The target is a VOC domain-containing protein.

Target sequence: MPHGDITHVDIPVSDQERATTFYADLFGWQIAELPGYEGYPMWQAPNRISGGGLAPREEGFTQPRSYVEVDSIDETLAKAVERGATVVKDKAPISPTSAWAVFTDPDGNTIGLYEGTTPDGPQA

Starting minibinder sequence: GHYPLWNLRRNPPPPAKDPKLSPDDFPGATTYDSLEDFLEDYPEVRDDLAELRGYDARVIVYRSDPDSEWLAVVDADGYIVAAMRLN

Folding the sequences together gives this model.
């Protein structure tokens, strides 16, 4: 995924069943709770590229959050802070090969970052 | 249509309390050593899994309830990297 692409949006919801019905009806999203991820309905747009989750609302997560794919979270956060951003969630692993972070931009919007490693890394 | 493939390497979920799968979590599940072995039994979904061709993974086929059969594609470390409902 090229650096700078947005393909994942988490939407904070108070009623996941209602939100599932709303978005499936309105936009034709496919929405399901995957094995191992019960409680986190995942959605996919018809293009099979755009997706995200319908996650519970909580403090600090009350607006949709876009995740930008980047080559390096550490480099991106450093550049963002130099440009007036504030780190909200420092780099944390999702899996051995992927990680996420969150910052607030100079206008106070929360922006997520996603970093995945390629499956073609050095042979081990 | 068919049920969509969920590619968690492209659209990762937030960290889950138990993101790893093992056969012990799903009694009665069928495990395939590779996607190629799985596709010998499920050739009808070959095109649906095209983006995963050559990926080094196991496939677990299990029923989440009497009416729902799923596949989960699991990497060498035990993480789900893709899933799809089969019926």

Every structure and outcome here was computed rather than measured, so each effect on binding is at best a reasonable guess.

## Candidate 1: Pro19

Carrying Pro19→Met, the binder was predicted to bind about as well as the starting design, which remained the baseline. Proline had only grazed the target's Tyr37, while the longer methionine lay against it. Small gains and losses elsewhere accompanied this closer contact, with no net benefit.

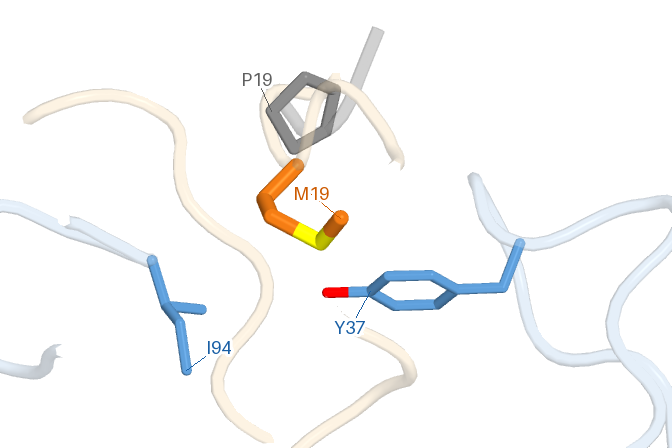
Pro19→Met near the target's Tyr37 and Ile94, with the old side chain gray, the new one orange and target residues blue. In every panel, a dashed line is a polar contact in that particular model; the text goes by what most predictions agree on, which may be fewer bonds.

## Candidate 2: Ala16

For Ala16→His, the model expected binding to rise, and this became the baseline. Neither residue at this loop position kept a steady hold on the target, so local contacts don't explain the gain. Elsewhere, the binder's Glu51 formed a salt bridge with the target's Arg48, but that had also appeared in the previous candidate without an improvement.

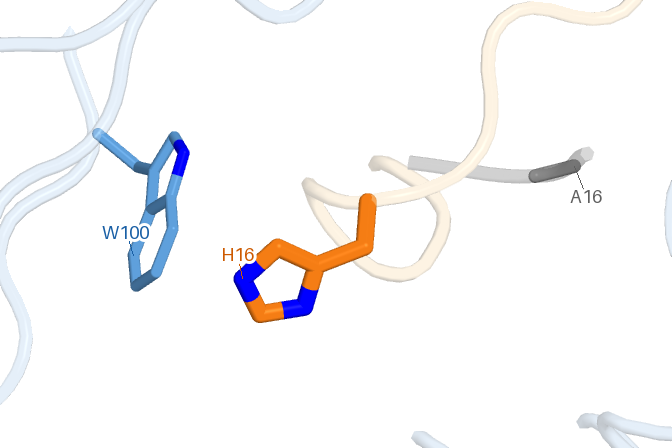
Ala16→His near the target's Trp100, with the old binder laid onto the new pose.

## Candidate 3: Tyr62

Given Tyr62→Phe, predicted binding stayed level, and the baseline stood. Both rings reached from the binder's second strand to the target's Pro35. The ring apparently supplied the contact, with little help from tyrosine's hydroxyl.

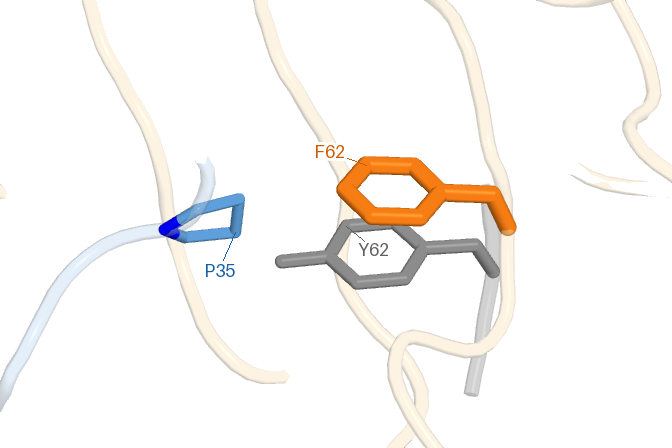
Tyr62→Phe beside the target's Pro35.

## Candidate 4: Phe26

Phe26→Tyr left modelled affinity as it was and was not kept. This loop residue traded a nonpolar contact with the target's Pro35 for hydrogen bonds to its Glu38 and the backbone of its Gly36. New hydrogen bonds must displace bonds to water, which may be why the trade came out even.

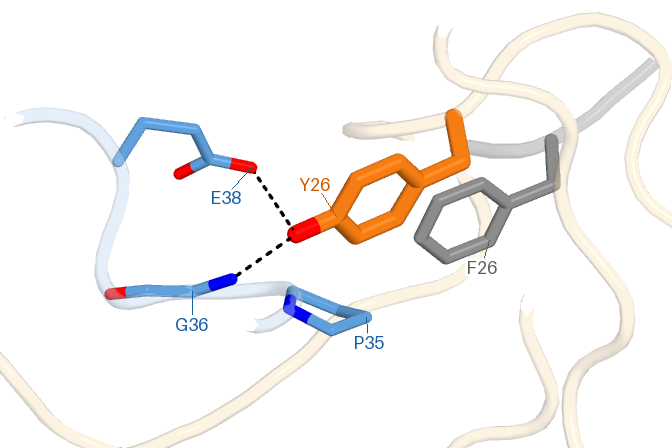
Phe26→Tyr with the target's Pro35, Gly36 and Glu38.

## Candidate 5: Leu5 and Phe26

Carrying Leu5→Glu and Phe26→Leu, the binder was predicted to be far weaker than the baseline, and both loop edits were dropped. Leu5 had made a backbone hydrogen bond to the target's Gln44, and Phe26 had touched the target's Pro35. The model could not place the variant reliably, so the new charge, the lost ring or both could be responsible.

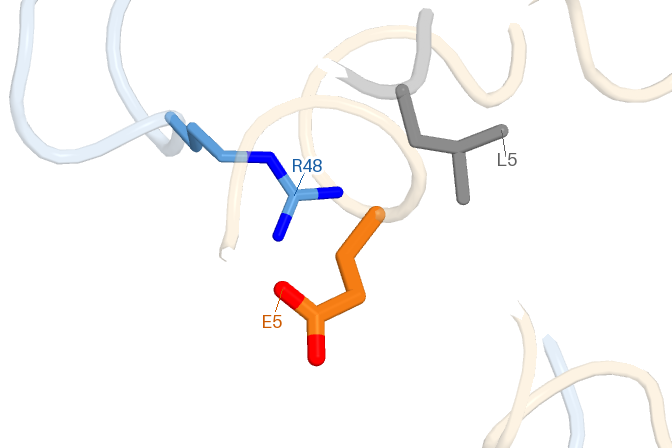
Leu5→Glu near the target's Arg48, with the variant laid onto the earlier pose.

## Candidate 6: Pro15 and Lys17

For Pro15→Glu with Lys17→Gln, the model expected binding to fall, so the baseline stayed. Glu15 kept proline's contact with the target's Trp100 and formed a salt bridge with its Arg65, but sat near the target's negatively charged Asp10 and Glu58. Gln17 lost lysine's contact with the target's Tyr37. Repulsion, lost packing or a looser loop could each have contributed.

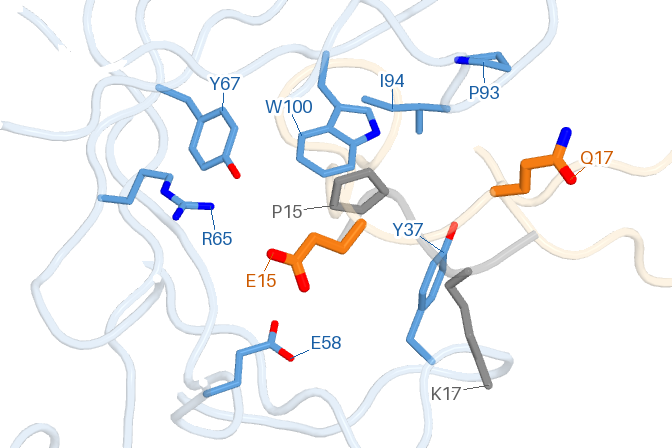
Pro15→Glu and Lys17→Gln amid target residues including Tyr37, Glu58, Arg65 and Trp100.

## Candidate 7: Ser64

Given Ser64→Lys, predicted binding rose, and the edit joined the baseline. Serine, on the second strand, had made no lasting target contact, whereas lysine hydrogen-bonded to the backbone of the target's Glu33. The longer side chain probably spanned a gap that serine could not.

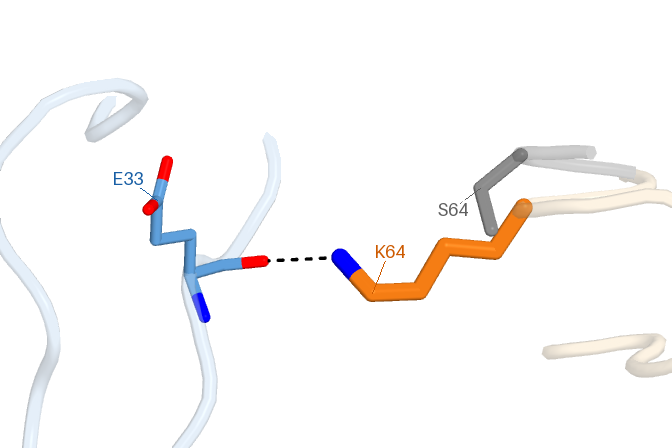
Ser64→Lys beside the target's Glu33.

## Candidate 8: Pro19

Pro19→Phe weakened modelled affinity and was set aside. In this baseline, proline rested against the target's Gly36 and Tyr37, and phenylalanine kept only Tyr37. Flexible methionine had been tolerated in the starting design, so the trouble may be the bulky ring, or a snugger fit that proline had since acquired.

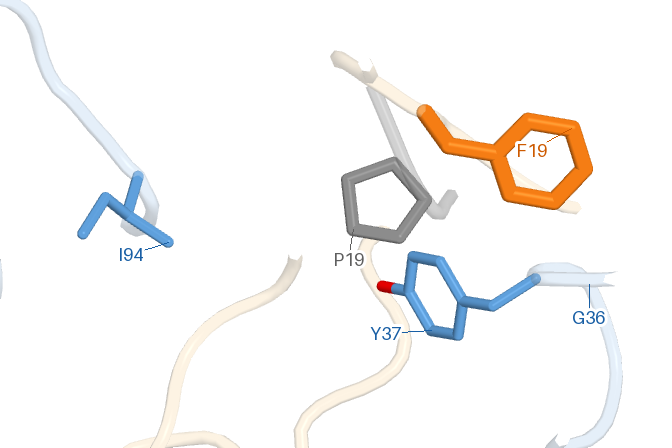
Pro19→Phe with the target's Gly36, Tyr37 and Ile94.

## Candidate 9: Pro13

Carrying Pro13→Thr, the binder was predicted to be no different from the baseline, and proline stayed. This loop position exchanged contact with the target's Tyr37 for its Tyr40 and Met42. One small patch of packing seems to have substituted for another.

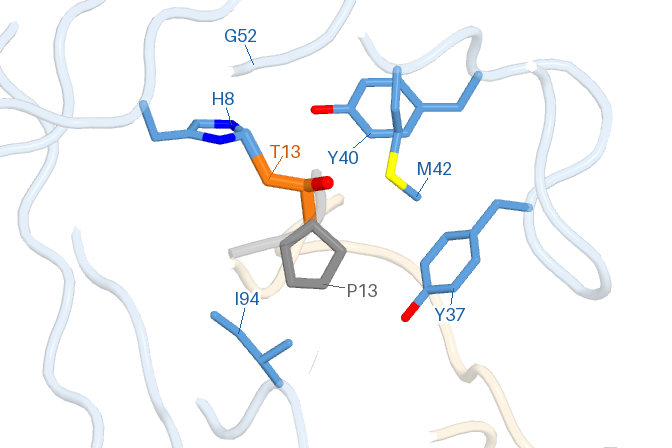
Pro13→Thr among target residues including Tyr37, Tyr40 and Met42.

## Candidate 10: Arg10

For Arg10→Thr, the model expected binding to hold, and the baseline was unchanged. Arginine had only skimmed the target's Thr7, Ile49 and Glu69, and threonine just brushed the last of these. This loop position apparently had little to lose.

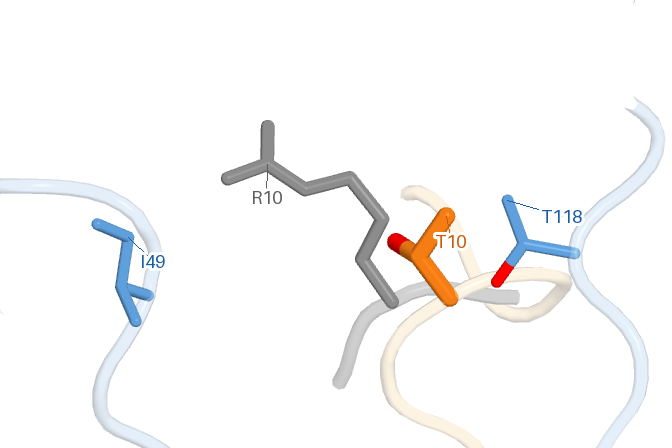
Arg10→Thr near the target's Ile49 and Thr118.

## Candidate 11: Leu21

Given Leu21→Thr, predicted binding dropped, so leucine stayed. It had reached from the loop to the target's Pro35, while threonine made no steady contact. A shorter, more polar side chain was probably a poor partner for proline's nonpolar ring.

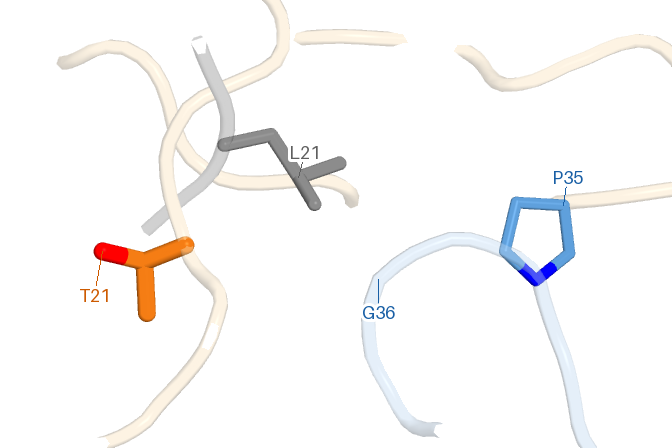
Leu21→Thr near the target's Pro35 and Gly36.

## Candidate 12: Tyr79

Tyr79→Leu lowered computed affinity and was discarded. The loop tyrosine had covered the target's Ser95 and Pro96, but leucine reached only Ser95. Aromatic rings stack well against proline, which may explain the loss, though the binder's Pro19 and Leu21 also gave up contacts.

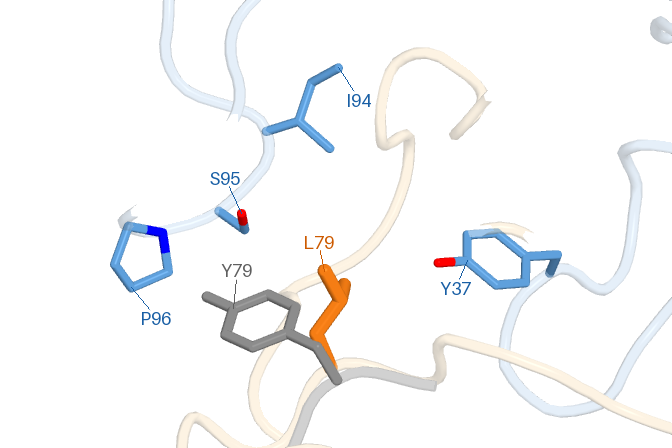
Tyr79→Leu with the target's Tyr37, Ile94, Ser95 and Pro96.

## Candidate 13: Arg9 and Lys64

Carrying Arg9→Ser and Lys64→Arg, the binder was predicted to be stronger, and both edits entered the baseline. In the loop, Arg9's backbone hydrogen bond to the target's Thr117 gave way to one between the backbones of Ser9 and the target's Thr118. Arg64 preserved lysine's bond to the target's Glu33 backbone, and the binder's Tyr55 gained contact with the target's Asp120 and Gly121. Neither edit was tried alone, so neither can claim the credit.

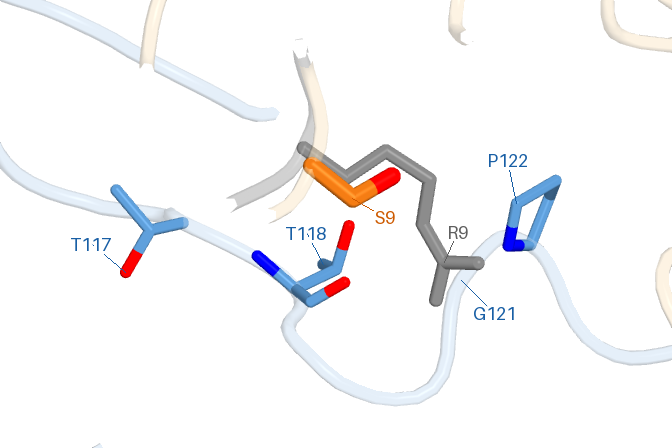
Arg9→Ser with the target's Thr117, Thr118, Gly121 and Pro122.

## Candidate 14: Asp18

For Asp18→Thr, the model expected binding to rise, giving a new baseline. Aspartate had no steady partner, whereas threonine hydrogen-bonded to the backbone of the target's Ile94 through both its own backbone and its hydroxyl. The binder's Pro14 also gained a backbone hydrogen bond to the target's His8 and contact with its Tyr67. Threonine plausibly anchored this stretch of loop, although the binder's Ser9 lost its bond to the target's Thr118.

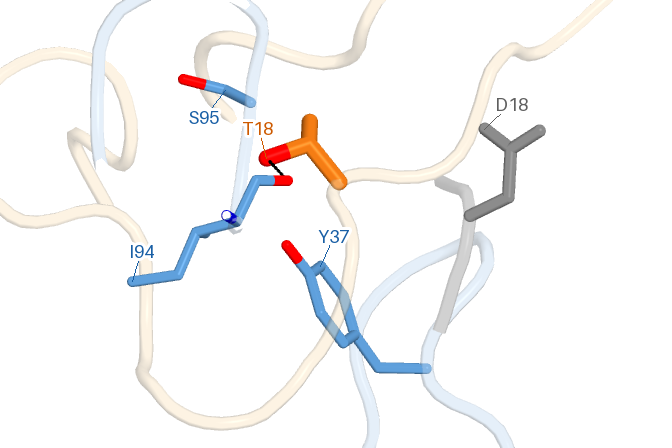
Asp18→Thr near the target's Tyr37, Ile94 and Ser95, with the old binder laid onto the new pose.

## Candidate 15: Arg64 and Trp70

Given Arg64→Tyr and Trp70→Met, predicted binding dropped sharply, and neither was kept. Tyr64 still bonded to the target's Glu33 backbone. On the third strand, Trp70 had spanned the target's Ala32, Leu34 and Pro35, but methionine missed Ala32. The binder's Leu5, Trp6 and Leu8 lost contacts too. Removing the broad ring is a plausible cause, but the edits cannot be separated.

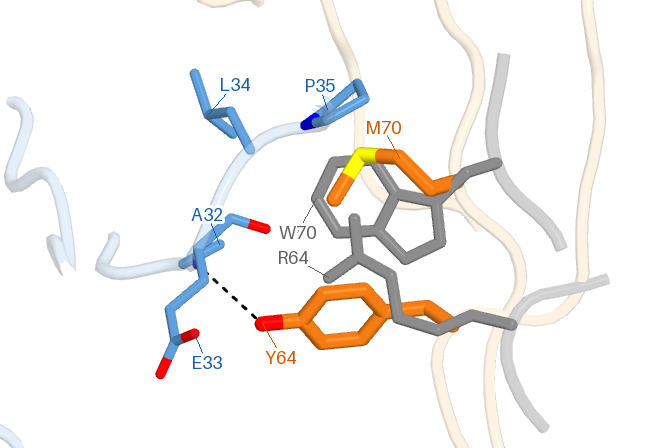
Arg64→Tyr and Trp70→Met with the target's Ala32, Glu33, Leu34 and Pro35.

## Candidate 16: Leu21

Leu21→Tyr weakened modelled affinity, leaving the baseline in place. Like threonine earlier, tyrosine lost leucine's contact with the target's Pro35. With both a smaller and a larger replacement faring worse, the site seems to suit leucine's shape and nonpolar character.

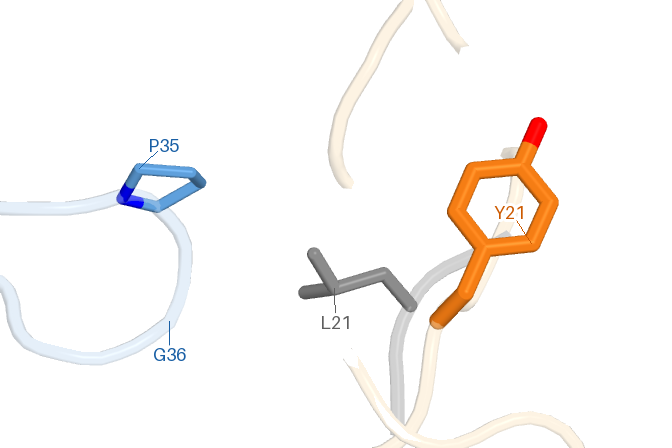
Leu21→Tyr near the target's Pro35 and Gly36.

## Candidate 17: Trp6 and Ile80

Carrying Trp6→His and Ile80→Met, the binder was predicted to be far weaker, and both loop edits were rejected. Trp6 had nestled among the target's Gln30, Ile31, Leu34, Met42, Trp43 and Gln44, while Ile80 touched the target's Pro35. No dependable binding arrangement emerged for the variant. The smaller, more polar histidine probably could not fill tryptophan's place, though the methionine may share the blame.

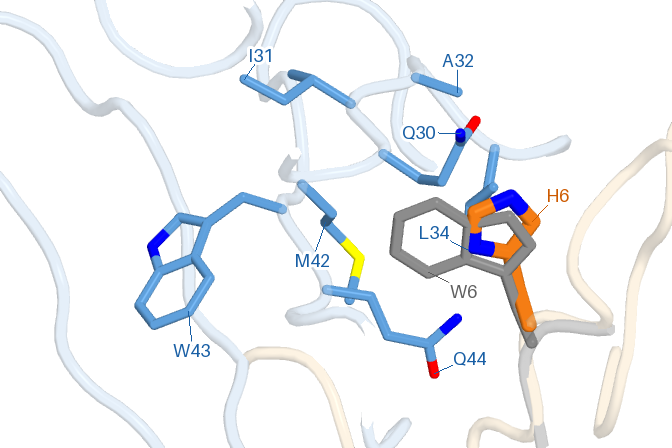
Trp6→His among target residues including Gln30, Leu34, Met42 and Trp43, with the variant laid onto the earlier pose.

## Candidate 18: Pro12

For Pro12→Ile, the model expected binding to fall, and proline was retained. Isoleucine kept the contact with the target's Tyr114 and added its His8 and Glu69. However, the binder's Pro13 left the target's Tyr37 and Met42, and the binder's Pro14 lost its hydrogen bond to the target's His8. Proline's rigidity may have been positioning its neighbors.

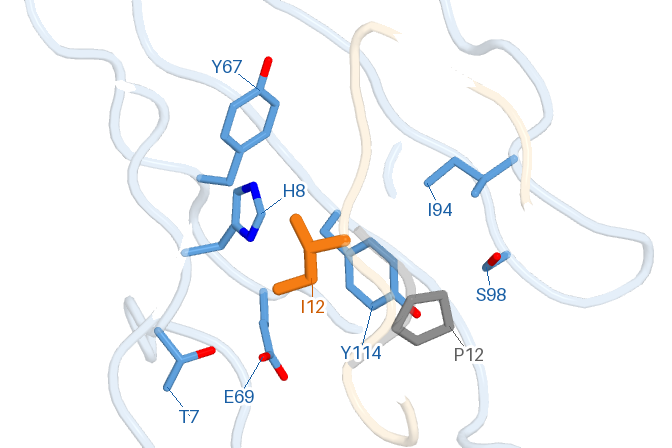
Pro12→Ile among target residues including His8, Glu69 and Tyr114.

## Candidate 19: Arg10

Given Arg10→Ala, predicted binding stayed level, and the edit was not adopted. Arginine had made only glancing contact with the target's Tyr114 and Pro119, as alanine did with its Tyr114, Thr117 and Thr118. Together with the threonine result, this suggests the side chain contributed little.

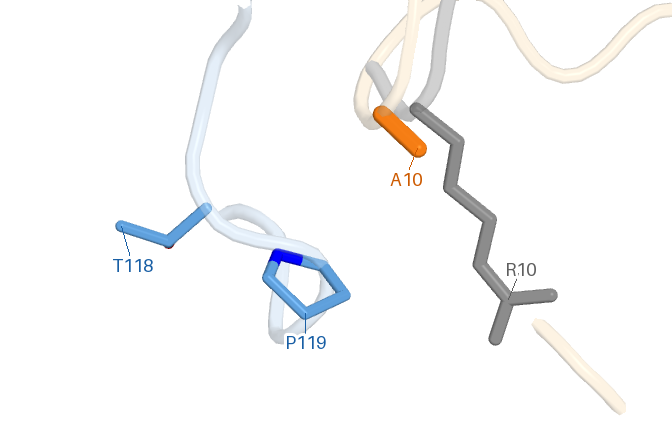
Arg10→Ala near the target's Thr118 and Pro119.

## What the predictions favor

The best design was candidate 14, predicted to bind far better than the start. It carried Arg9→Ser, Ala16→His, Asp18→Thr and Ser64→Arg, the last by way of lysine.

Final sequence: GHYPLWNLSRNPPPPHKTPKLSPDDFPGATTYDSLEDFLEDYPEVRDDLAELRGYDARVIVYRRDPDSEWLAVVDADGYIVAAMRLN

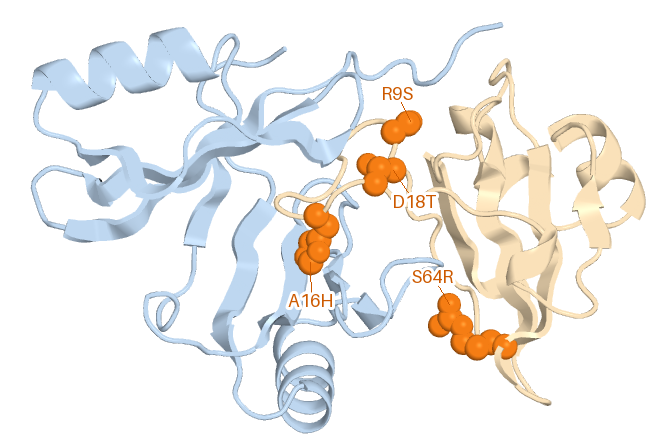
The final complex, with the target pale blue, the binder pale orange and side chains that differ from the start as orange spheres.

The predictions favor nonpolar cover for the target's Leu34, Pro35 and their surroundings. The binder supplied it with large aromatics at Trp6 and Trp70, leucine at 21, and a ring at 62, where tyrosine and phenylalanine served equally. Both tryptophans look worth preserving, though each was replaced only alongside another edit. Against the target's Pro96, tyrosine at binder position 79 was preferred to leucine.

They also favor a firmly shaped loop, with the binder's Pro12, Pro14 and Pro15 lying along the target's Tyr114, His8 and Trp100, and a compact proline at 19. Hydrogen bonds to the target's backbone appeared to help, from threonine at binder position 18 to the target's Ile94, and from a long donor such as lysine or arginine at 64 to the target's Glu33. Histidine at binder position 16 helped for less clear reasons, though it ended up against the target's Tyr37 and Tyr40.

Binder positions 10 and 13 tolerated the edits tried. The predictions argue against shrinking the large interface aromatics, putting threonine or tyrosine at 21 or a bulky ring at 19, and trading Pro12 for extra local contact. More tentatively, they also discourage negative charge at binder positions 5 and 15.